The target was a putative DNA-binding protein from Clostridium, and the sequence studied may represent only one of its domains. The site lay toward its C-terminal end, on a surface of helices and loops. The binder was a nanobody of 115 residues, numbered here sequentially rather than by an antibody convention. All structures were modelled, and every effect on binding is a prediction drawn from them, not a measurement.

Target sequence: MGKRLKKARLKLGLSENQLSIKCNLSRGAIAGYESDSIHPSKRALIKLTKFIDKDYLCFDEYSRFLLSDYSKRIKEWRISNALTLSAASKVLGVSSSAIGSWEKGVYSVDKENYKKIKGIIKNL

Starting nanobody: EVQLVESGGGLVQAGESLRLSCAASGSIFGLHLIGWYRQPPGKQREGVAAIVSNGFKSYAESVKGRFAISKANAKNTVYLQMNSLRPEDTAVYYCKVLAHDDQYWGQGTQVTVSS

Folding the sequences together gives this model.
């Protein structure tokens, strides 16, 4: 992702700081994303893709997942199997609070937890 | 591969009870999830009850206090005790197991609850 973000930013004629202001992101966030030291959250990807082509930036499986309505899809999977958060926690091997926060959209699903849940929740 | 066969469905009057059975062709020990699902006429299939790892049980809100899921590992069989049946419980009832990366469905058994 980072190399594609930098290439797209330079095509727009923007510095890292200028892009951060346009996207309403923190000053160091663009540098962190371009170096692959941090991965953008769902909210950050939404902000970036207002100015950068979504299919170009969000090419990988995980970035496509982050832009999806994963909160709705996780909840629908859980309810369709008659699972409480506690029961879903035991199936997925993650905490009940993590699942709850993902369903509410409070936190993005991190890459490690995405790998766990995509193996169990089909078509995620 | 696991084959599942449901039985125990039928026609009953509101307020009566039924017990469904699901016989598995292989071991049901240690699966991620074993569950009962139902498809009401003209509606999508929905979850009813599940047993997950370590025997923890979970129920849809509409059936809590009326239905009870259980299993007998030695018989490779899962059960659904359905009490205080209502006309809205009318559906084809399916069992499912969720093994590692695969899930397996039974062919279903009809439950009809007359008013």
């Amino acid at each position: 992702m980072g190399k594609r973000l930098k290439k797209a930013r330079l095509k727009l004629g923007l510095s890292e700081n200028q892009l951060s202001i346009k996207c309403n992101l923190s000053r160091g966030a663009i540098a962190g994303y371009e170096s692959d030291s941090i991965h953008p959250s769902k909210r950050a990807l939404i902000k970036l893709t207002k100015f950068i082509d979504k299919d170009y930036l969000c090419f990988d499986e995980y970035s496509r997942f982050l832009l999806s309505d994963y909160s709705k899809r996780i909840k629908e999977w859980r309810i369709s199997n008659a699972l409480t958060l506690s029961a879903a926690s035991k199936v997925l091997g993650v905490s009940s609070s993590a699942i709850g926060s993902w369903e509410k959209g409070v936190y993005s699903v991190d890459k490690e937890n995405y790998k766990k849940i995509k193996g169990i929740i089909k078509n995620l | 591969e696991v084959q599942l066969v449901e039985s125990g469905g039928g026609l009953v009057q509101a307020g009566e009870s039924l017990r469904l059975s699901c016989a598995a062709s292989g071991s049901i020990f240690g699966l991620h999830l074993i569950g009962w699902y139902r498809q009401p006429p003209g509606k999508q299939r929905e979850g009813v009850a599940a047993i997950v790892s370590n025997g923890f049980k979970s129920y849809a809100e509409s059936v809590k206090g009326r239905f009870a899921i259980s299993k007998a590992n030695a018989k490779n069989t899962v059960y659904l005790q359905m009490n205080s049946l209502r006309p809205e419980d009318t559906a084809v009832y399916y069992c499912k197991v969720l093994a590692h990366d695969d899930q397996y469905w039974g062919q279903g058994t009809q439950v009809t609850v007359s008013s």

In the starting model, the binder's L33, Y37 and K96 surrounded target N81, the last two donating or sharing hydrogen bonds with it, while binder G47 bonded backbone to backbone with target S80. From CDR2, V52, F56 and S58 covered the target's stretch from A82 to V91. Each trial altered the best design so far, termed the incumbent, and was compared with it.

The first trial tested D101L in CDR3, and its predicted effect on binding was neutral. The aspartate had only grazed target G119 and K122, whereas the leucine rested against G119. This small nonpolar contact apparently brought no net benefit, and the starting design remained the incumbent.

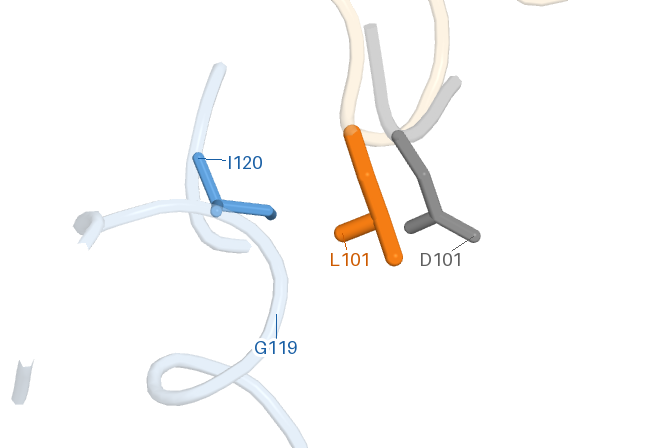
D101L beside target G119 and I120, with the old side chain in gray, the new in orange and target residues in blue. Dashes in these pictures mark polar contacts in a single prediction; the discussion ignores those that don't recur across predictions.

Following H32F in CDR1, predicted binding was essentially unaltered. The histidine had brushed target V91, and the phenylalanine lay against target I120. An aromatic ring suits an aliphatic partner, but this pairing did not earn the substitution a place.

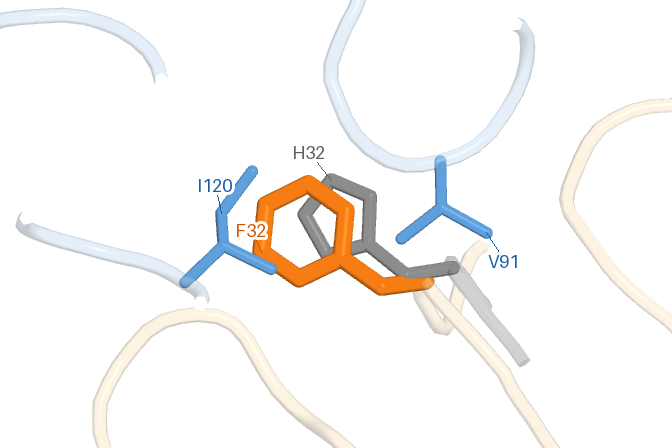
H32F with target V91 and I120.

As a result of S58R and D101Y together, much of the predicted affinity was lost. The variant could not be placed reliably on the target. Binder S58 had hydrogen-bonded to the backbone of target A82 and T84 while touching L83, a close fit that arginine might not manage, although the tyrosine could also have contributed.

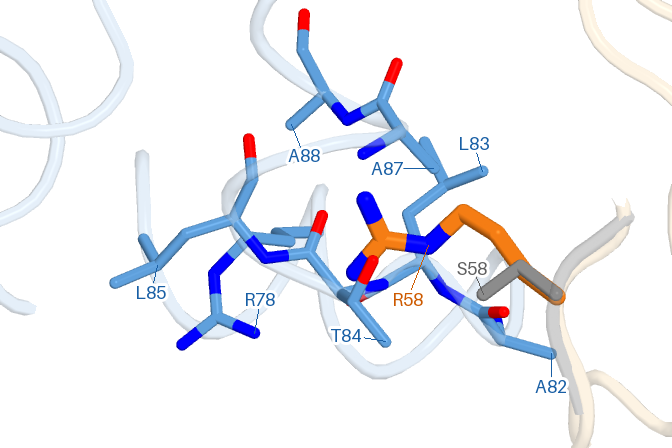
S58R, superimposed on the earlier design's pose, near target A82, L83 and T84.

With F56V swapped into CDR2, the nanobody was expected to bind much like the incumbent. The phenylalanine had covered target S86, A87 and K90, none of which the shorter valine reached consistently. The ring therefore seemed dispensable, though valine was not adopted.

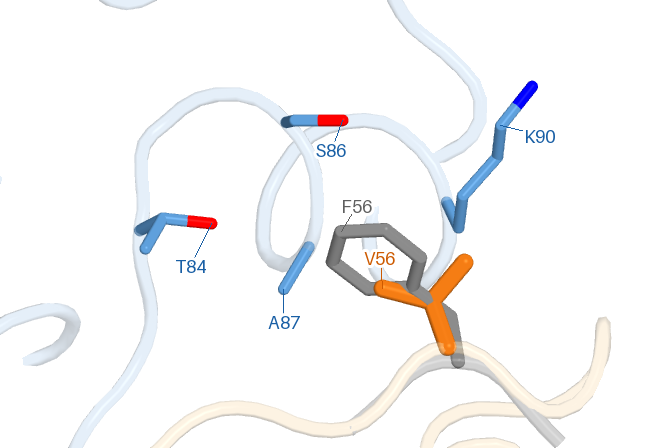
F56V with target S86, A87 and K90.

What N54Y did to modelled binding was essentially nothing. Asparagine and tyrosine alike made only glancing contact with target K90, so the larger CDR2 side chain seemingly found no additional surface to use.

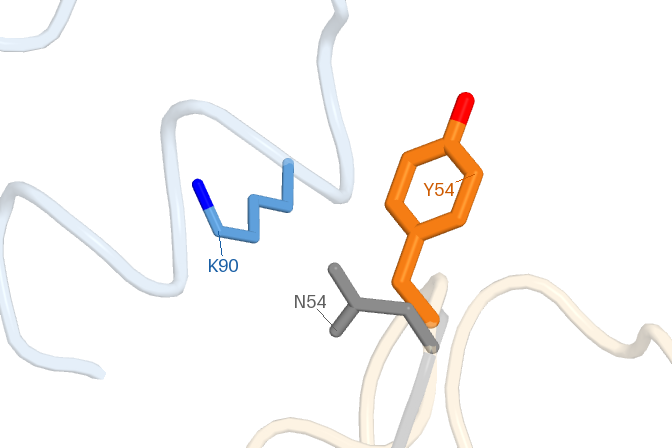
N54Y beside target K90.

The computed effect of D101F on binding was negative. The phenylalanine kept a faint contact with target K122 but lost the aspartate's with G119. Since leucine had been tolerated, loss of charge alone was an unlikely cause, and the rigid ring may have fitted poorly.

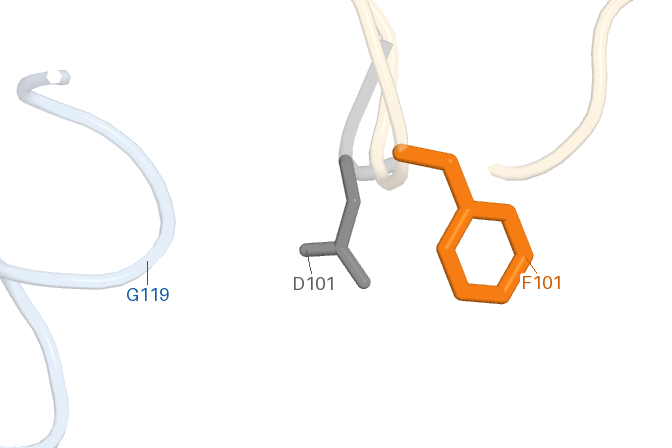
D101F near target G119.

Following S58I, predicted binding was sharply reduced. No dependable model of the complex emerged. Isoleucine adds branched bulk and lacks the hydroxyl with which serine can bond to the backbone of target A82 and T84. Either could matter, and this single substitution showed the position itself to be sensitive.

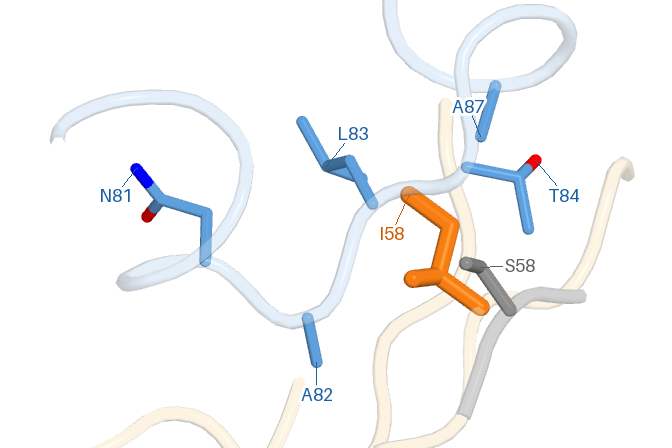
S58I, overlaid on the earlier design's pose, with target A82, L83 and T84.

When L33M and S58L were combined, predicted affinity fell steeply. The binding orientation became uncertain, leaving the old contacts of binder L33 with target N81 and L83, and of S58 with the target loop, without identifiable replacements. The preceding trial made leucine at 58 the likelier cause, but methionine was not tested alone.

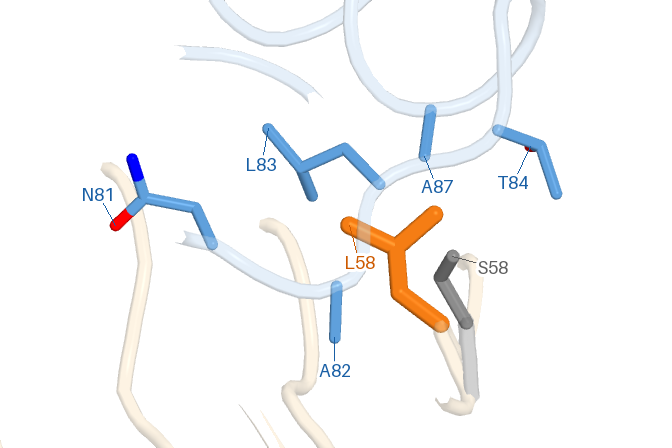
S58L, set onto the earlier design's pose, beside target N81 through T84.

Swapping in L33F gave a nanobody predicted to bind about as well as the incumbent. Phenylalanine preserved the leucine's contacts with target N81 and L83 and added V91, while binder S58 lost its bond to the T84 backbone. Gain and loss may have cancelled, and leucine stayed.

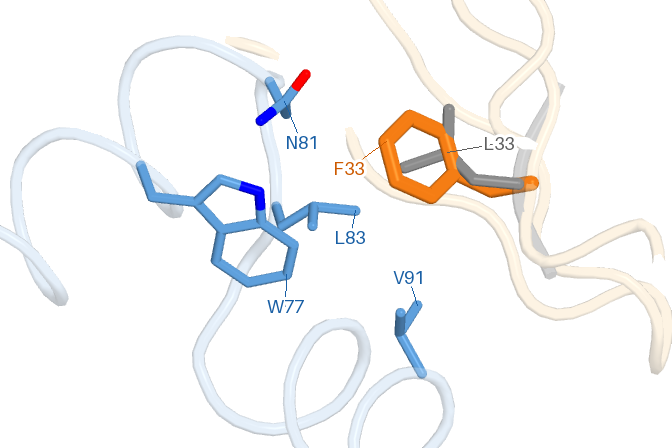
L33F among target W77, N81, L83 and V91.

The variant carrying F56L and Q103M did little to computed binding. Leucine retained target S86 and A87 but released K90, and neither glutamine nor methionine at CDR3 position 103 engaged the target steadily. Binder L33 and S58 also withdrew from target L83, and the bond to T84 disappeared, suggesting that these contacts were not essential. Neither substitution was kept.

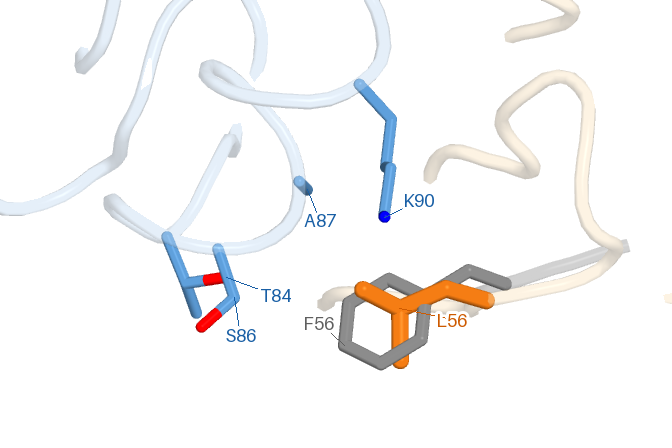
F56L with target S86, A87 and K90.

The predicted effect of F56M with D101E was positive. Methionine lay against target S86 and A87, giving up K90. Glutamate, a methylene longer than aspartate, settled against target G119, and its backbone hydrogen-bonded to K122, a lysine whose charge might also favor an acidic neighbor. The L83 contacts and T84 bond were again lost. Although the new contacts pointed toward glutamate, neither substitution was isolated, and both passed into the new incumbent.

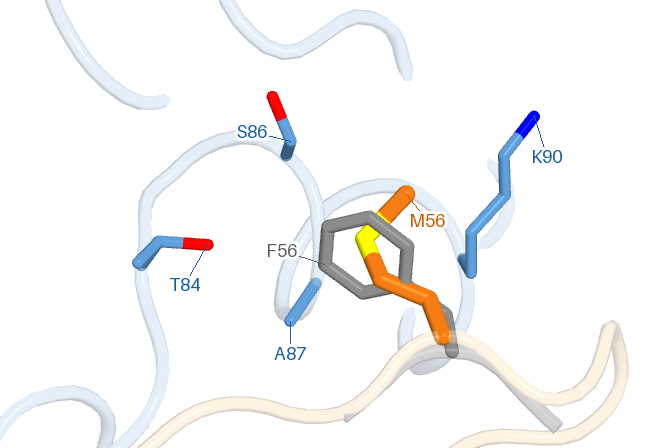
F56M with target S86, A87 and K90.

Following A50F and V52W in CDR2, modelled binding was greatly reduced. The complex had no trustworthy arrangement. Alanine had sat at the edge of contact with target N81, A82 and L83, and valine against A87, K90 and V91. Two large rings probably overfilled this space, though their separate effects were unknown.

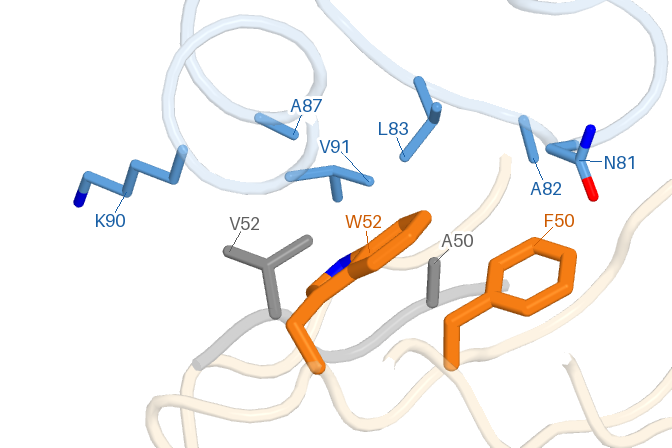
A50F and V52W with target N81, A82, L83, A87, K90 and V91.

As a result of N54G and H100N, predicted affinity was neither gained nor lost. Binder N54, which by now leaned on target K90, gave up that contact as glycine, and CDR3 position 100 lost its faint touch on target I120. Both contacts appeared peripheral, and the incumbent stood.

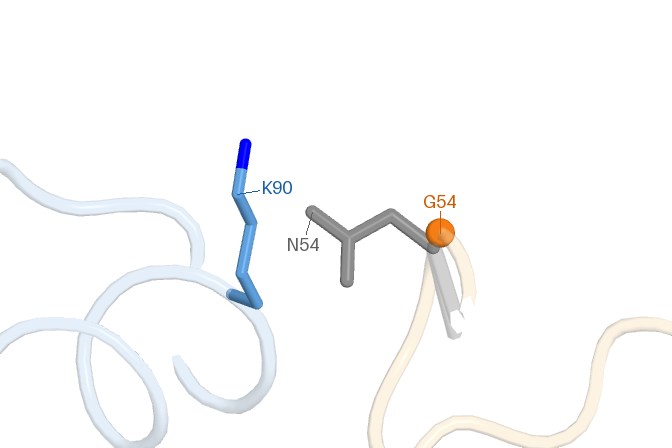
N54G near target K90.

With S58F and K96N swapped in, the nanobody was predicted to be a far weaker binder. It could not be positioned with confidence. The substitutions removed the serine that bonded to the backbone of target A82 and the CDR3 lysine that bonded to target N81. The result agreed with crowding at 58, but the share due to asparagine could not be separated.

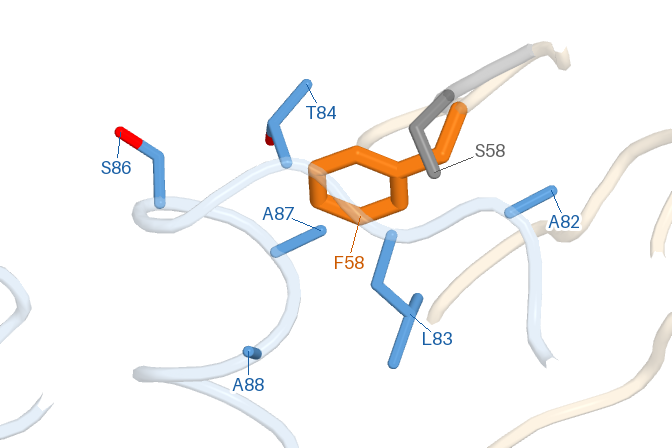
S58F, superimposed on the earlier design's pose, near target A82, L83, T84 and A87.

What Q103Y did to predicted binding was to improve it. Glutamine had merely skimmed target K122. Tyrosine hydrogen-bonded to target W77 and the backbone of I120 and lay against I120 and K122, while binder L33 gained contact with target V91 and binder L98 with I120. A ring tipped with a hydroxyl plausibly suited this mixture of nonpolar surface and polar groups. The variant became the incumbent.

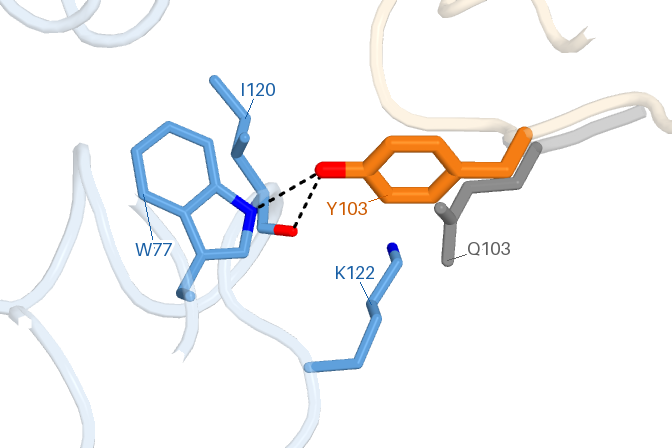
Q103Y with target W77, I120 and K122.

The effect of L33I on computed binding was negative. Leucine had touched both target N81 and V91, but isoleucine kept only V91, and binder L98 parted from target I120. Branching nearer the backbone may have disturbed the local fit, so leucine was retained.

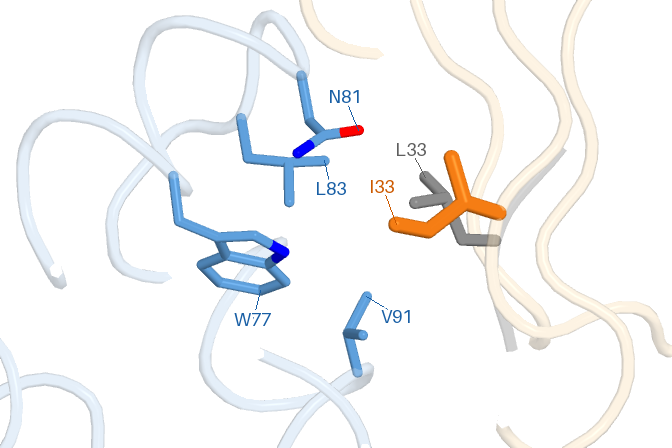
L33I among target W77, N81, L83 and V91.

Following K57I in CDR2, expected binding was about the same. Neither side chain made lasting contact with the target, consistent with a position outside the interface. Binder L33 lost target V91 at no evident cost, and the incumbent was unchanged.

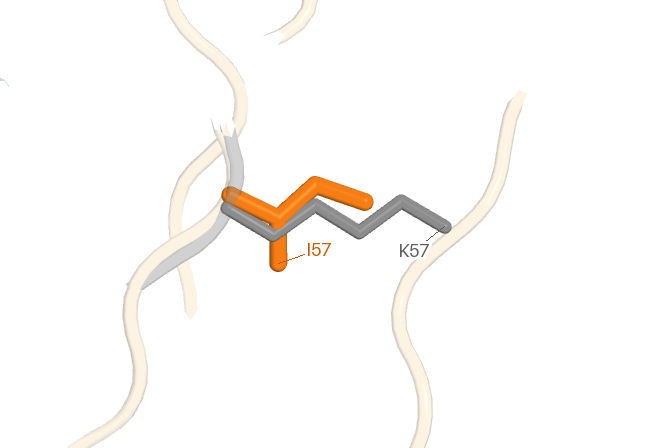
K57I, with no target residue near enough to be drawn.

With L33I and H100N together, predicted affinity dropped substantially. Isoleucine this time kept both target N81 and V91, and position 100 stayed clear of the target. Binder H32 gained V91, but V52 lost target A87 and L98 again lost I120. That last loss recurred in both isoleucine variants, yet the contacts did not explain the size of this decline.

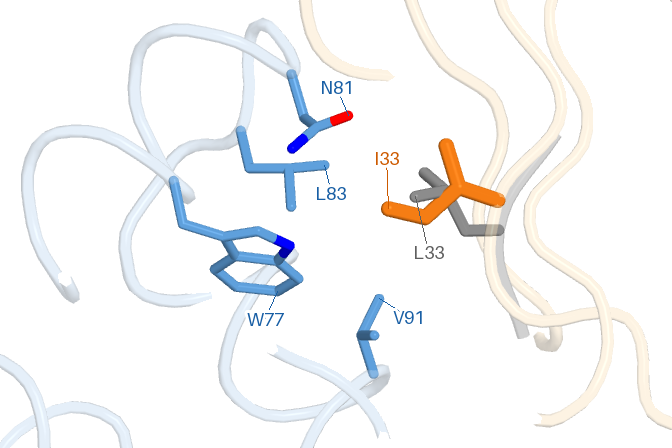
L33I with target W77, N81, L83 and V91.

Swapping in K96Y left a nanobody predicted to bind more weakly. Lysine had hydrogen-bonded to target N81, and tyrosine did so too, also bonding to its backbone and pressing against it. However, binder L33 exchanged N81 and V91 for L83, and Y37 lost its close packing with N81, although H32 reached V91. The ring seemingly gained its contacts by displacing its neighbors, and lysine was kept.

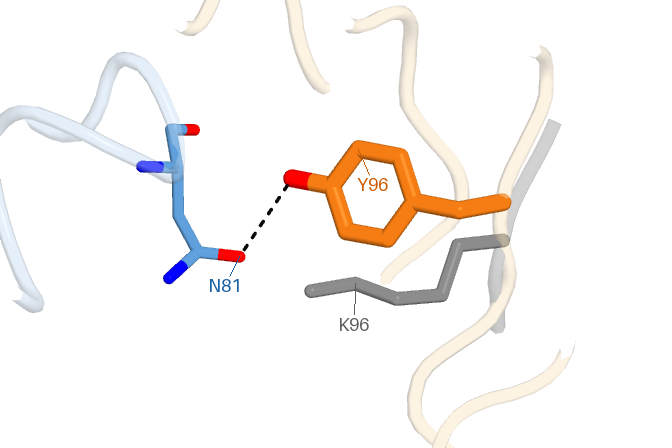
K96Y beside target N81.

The best design overall thus carried F56M, D101E and Q103Y. It had a confidently modelled interface and was predicted to bind far better than the starting nanobody.

Final nanobody: EVQLVESGGGLVQAGESLRLSCAASGSIFGLHLIGWYRQPPGKQREGVAAIVSNGMKSYAESVKGRFAISKANAKNTVYLQMNSLRPEDTAVYYCKVLAHEDYYWGQGTQVTVSS

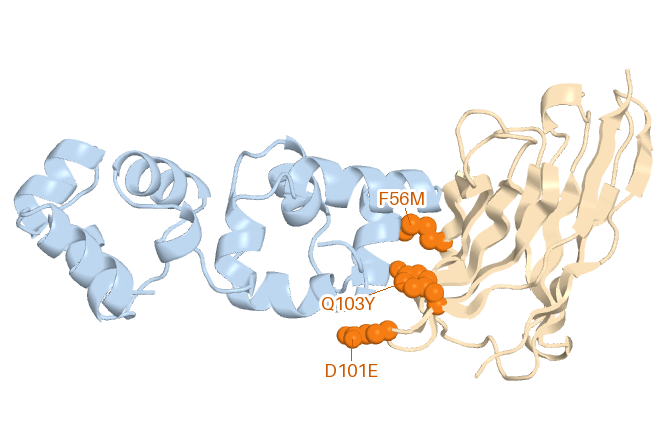
The final complex, with the target in pale blue, the binder in pale orange and side chains that differ from the start as orange spheres.

Taken together, the predictions favored a binder that held target N81 between L33, Y37 and K96, preserved the backbone bond from G47 to target S80, and offered a small hydrogen-bonding serine at 58 to the backbone of target A82. Modest nonpolar side chains at 52 and 56 suited the target helix from S86 to V91. In CDR3, they favored tyrosine at 103 against target W77, I120 and K122, supported by L98, with glutamate at 101 beside target G119 and K122, though glutamate was tested only alongside M56. Binder positions 32, 54, 56 and 57 appeared tolerant of the replacements tried. The predictions argued against bulk at 58, paired aromatics at 50 and 52, isoleucine at 33, tyrosine at 96 and phenylalanine at 101.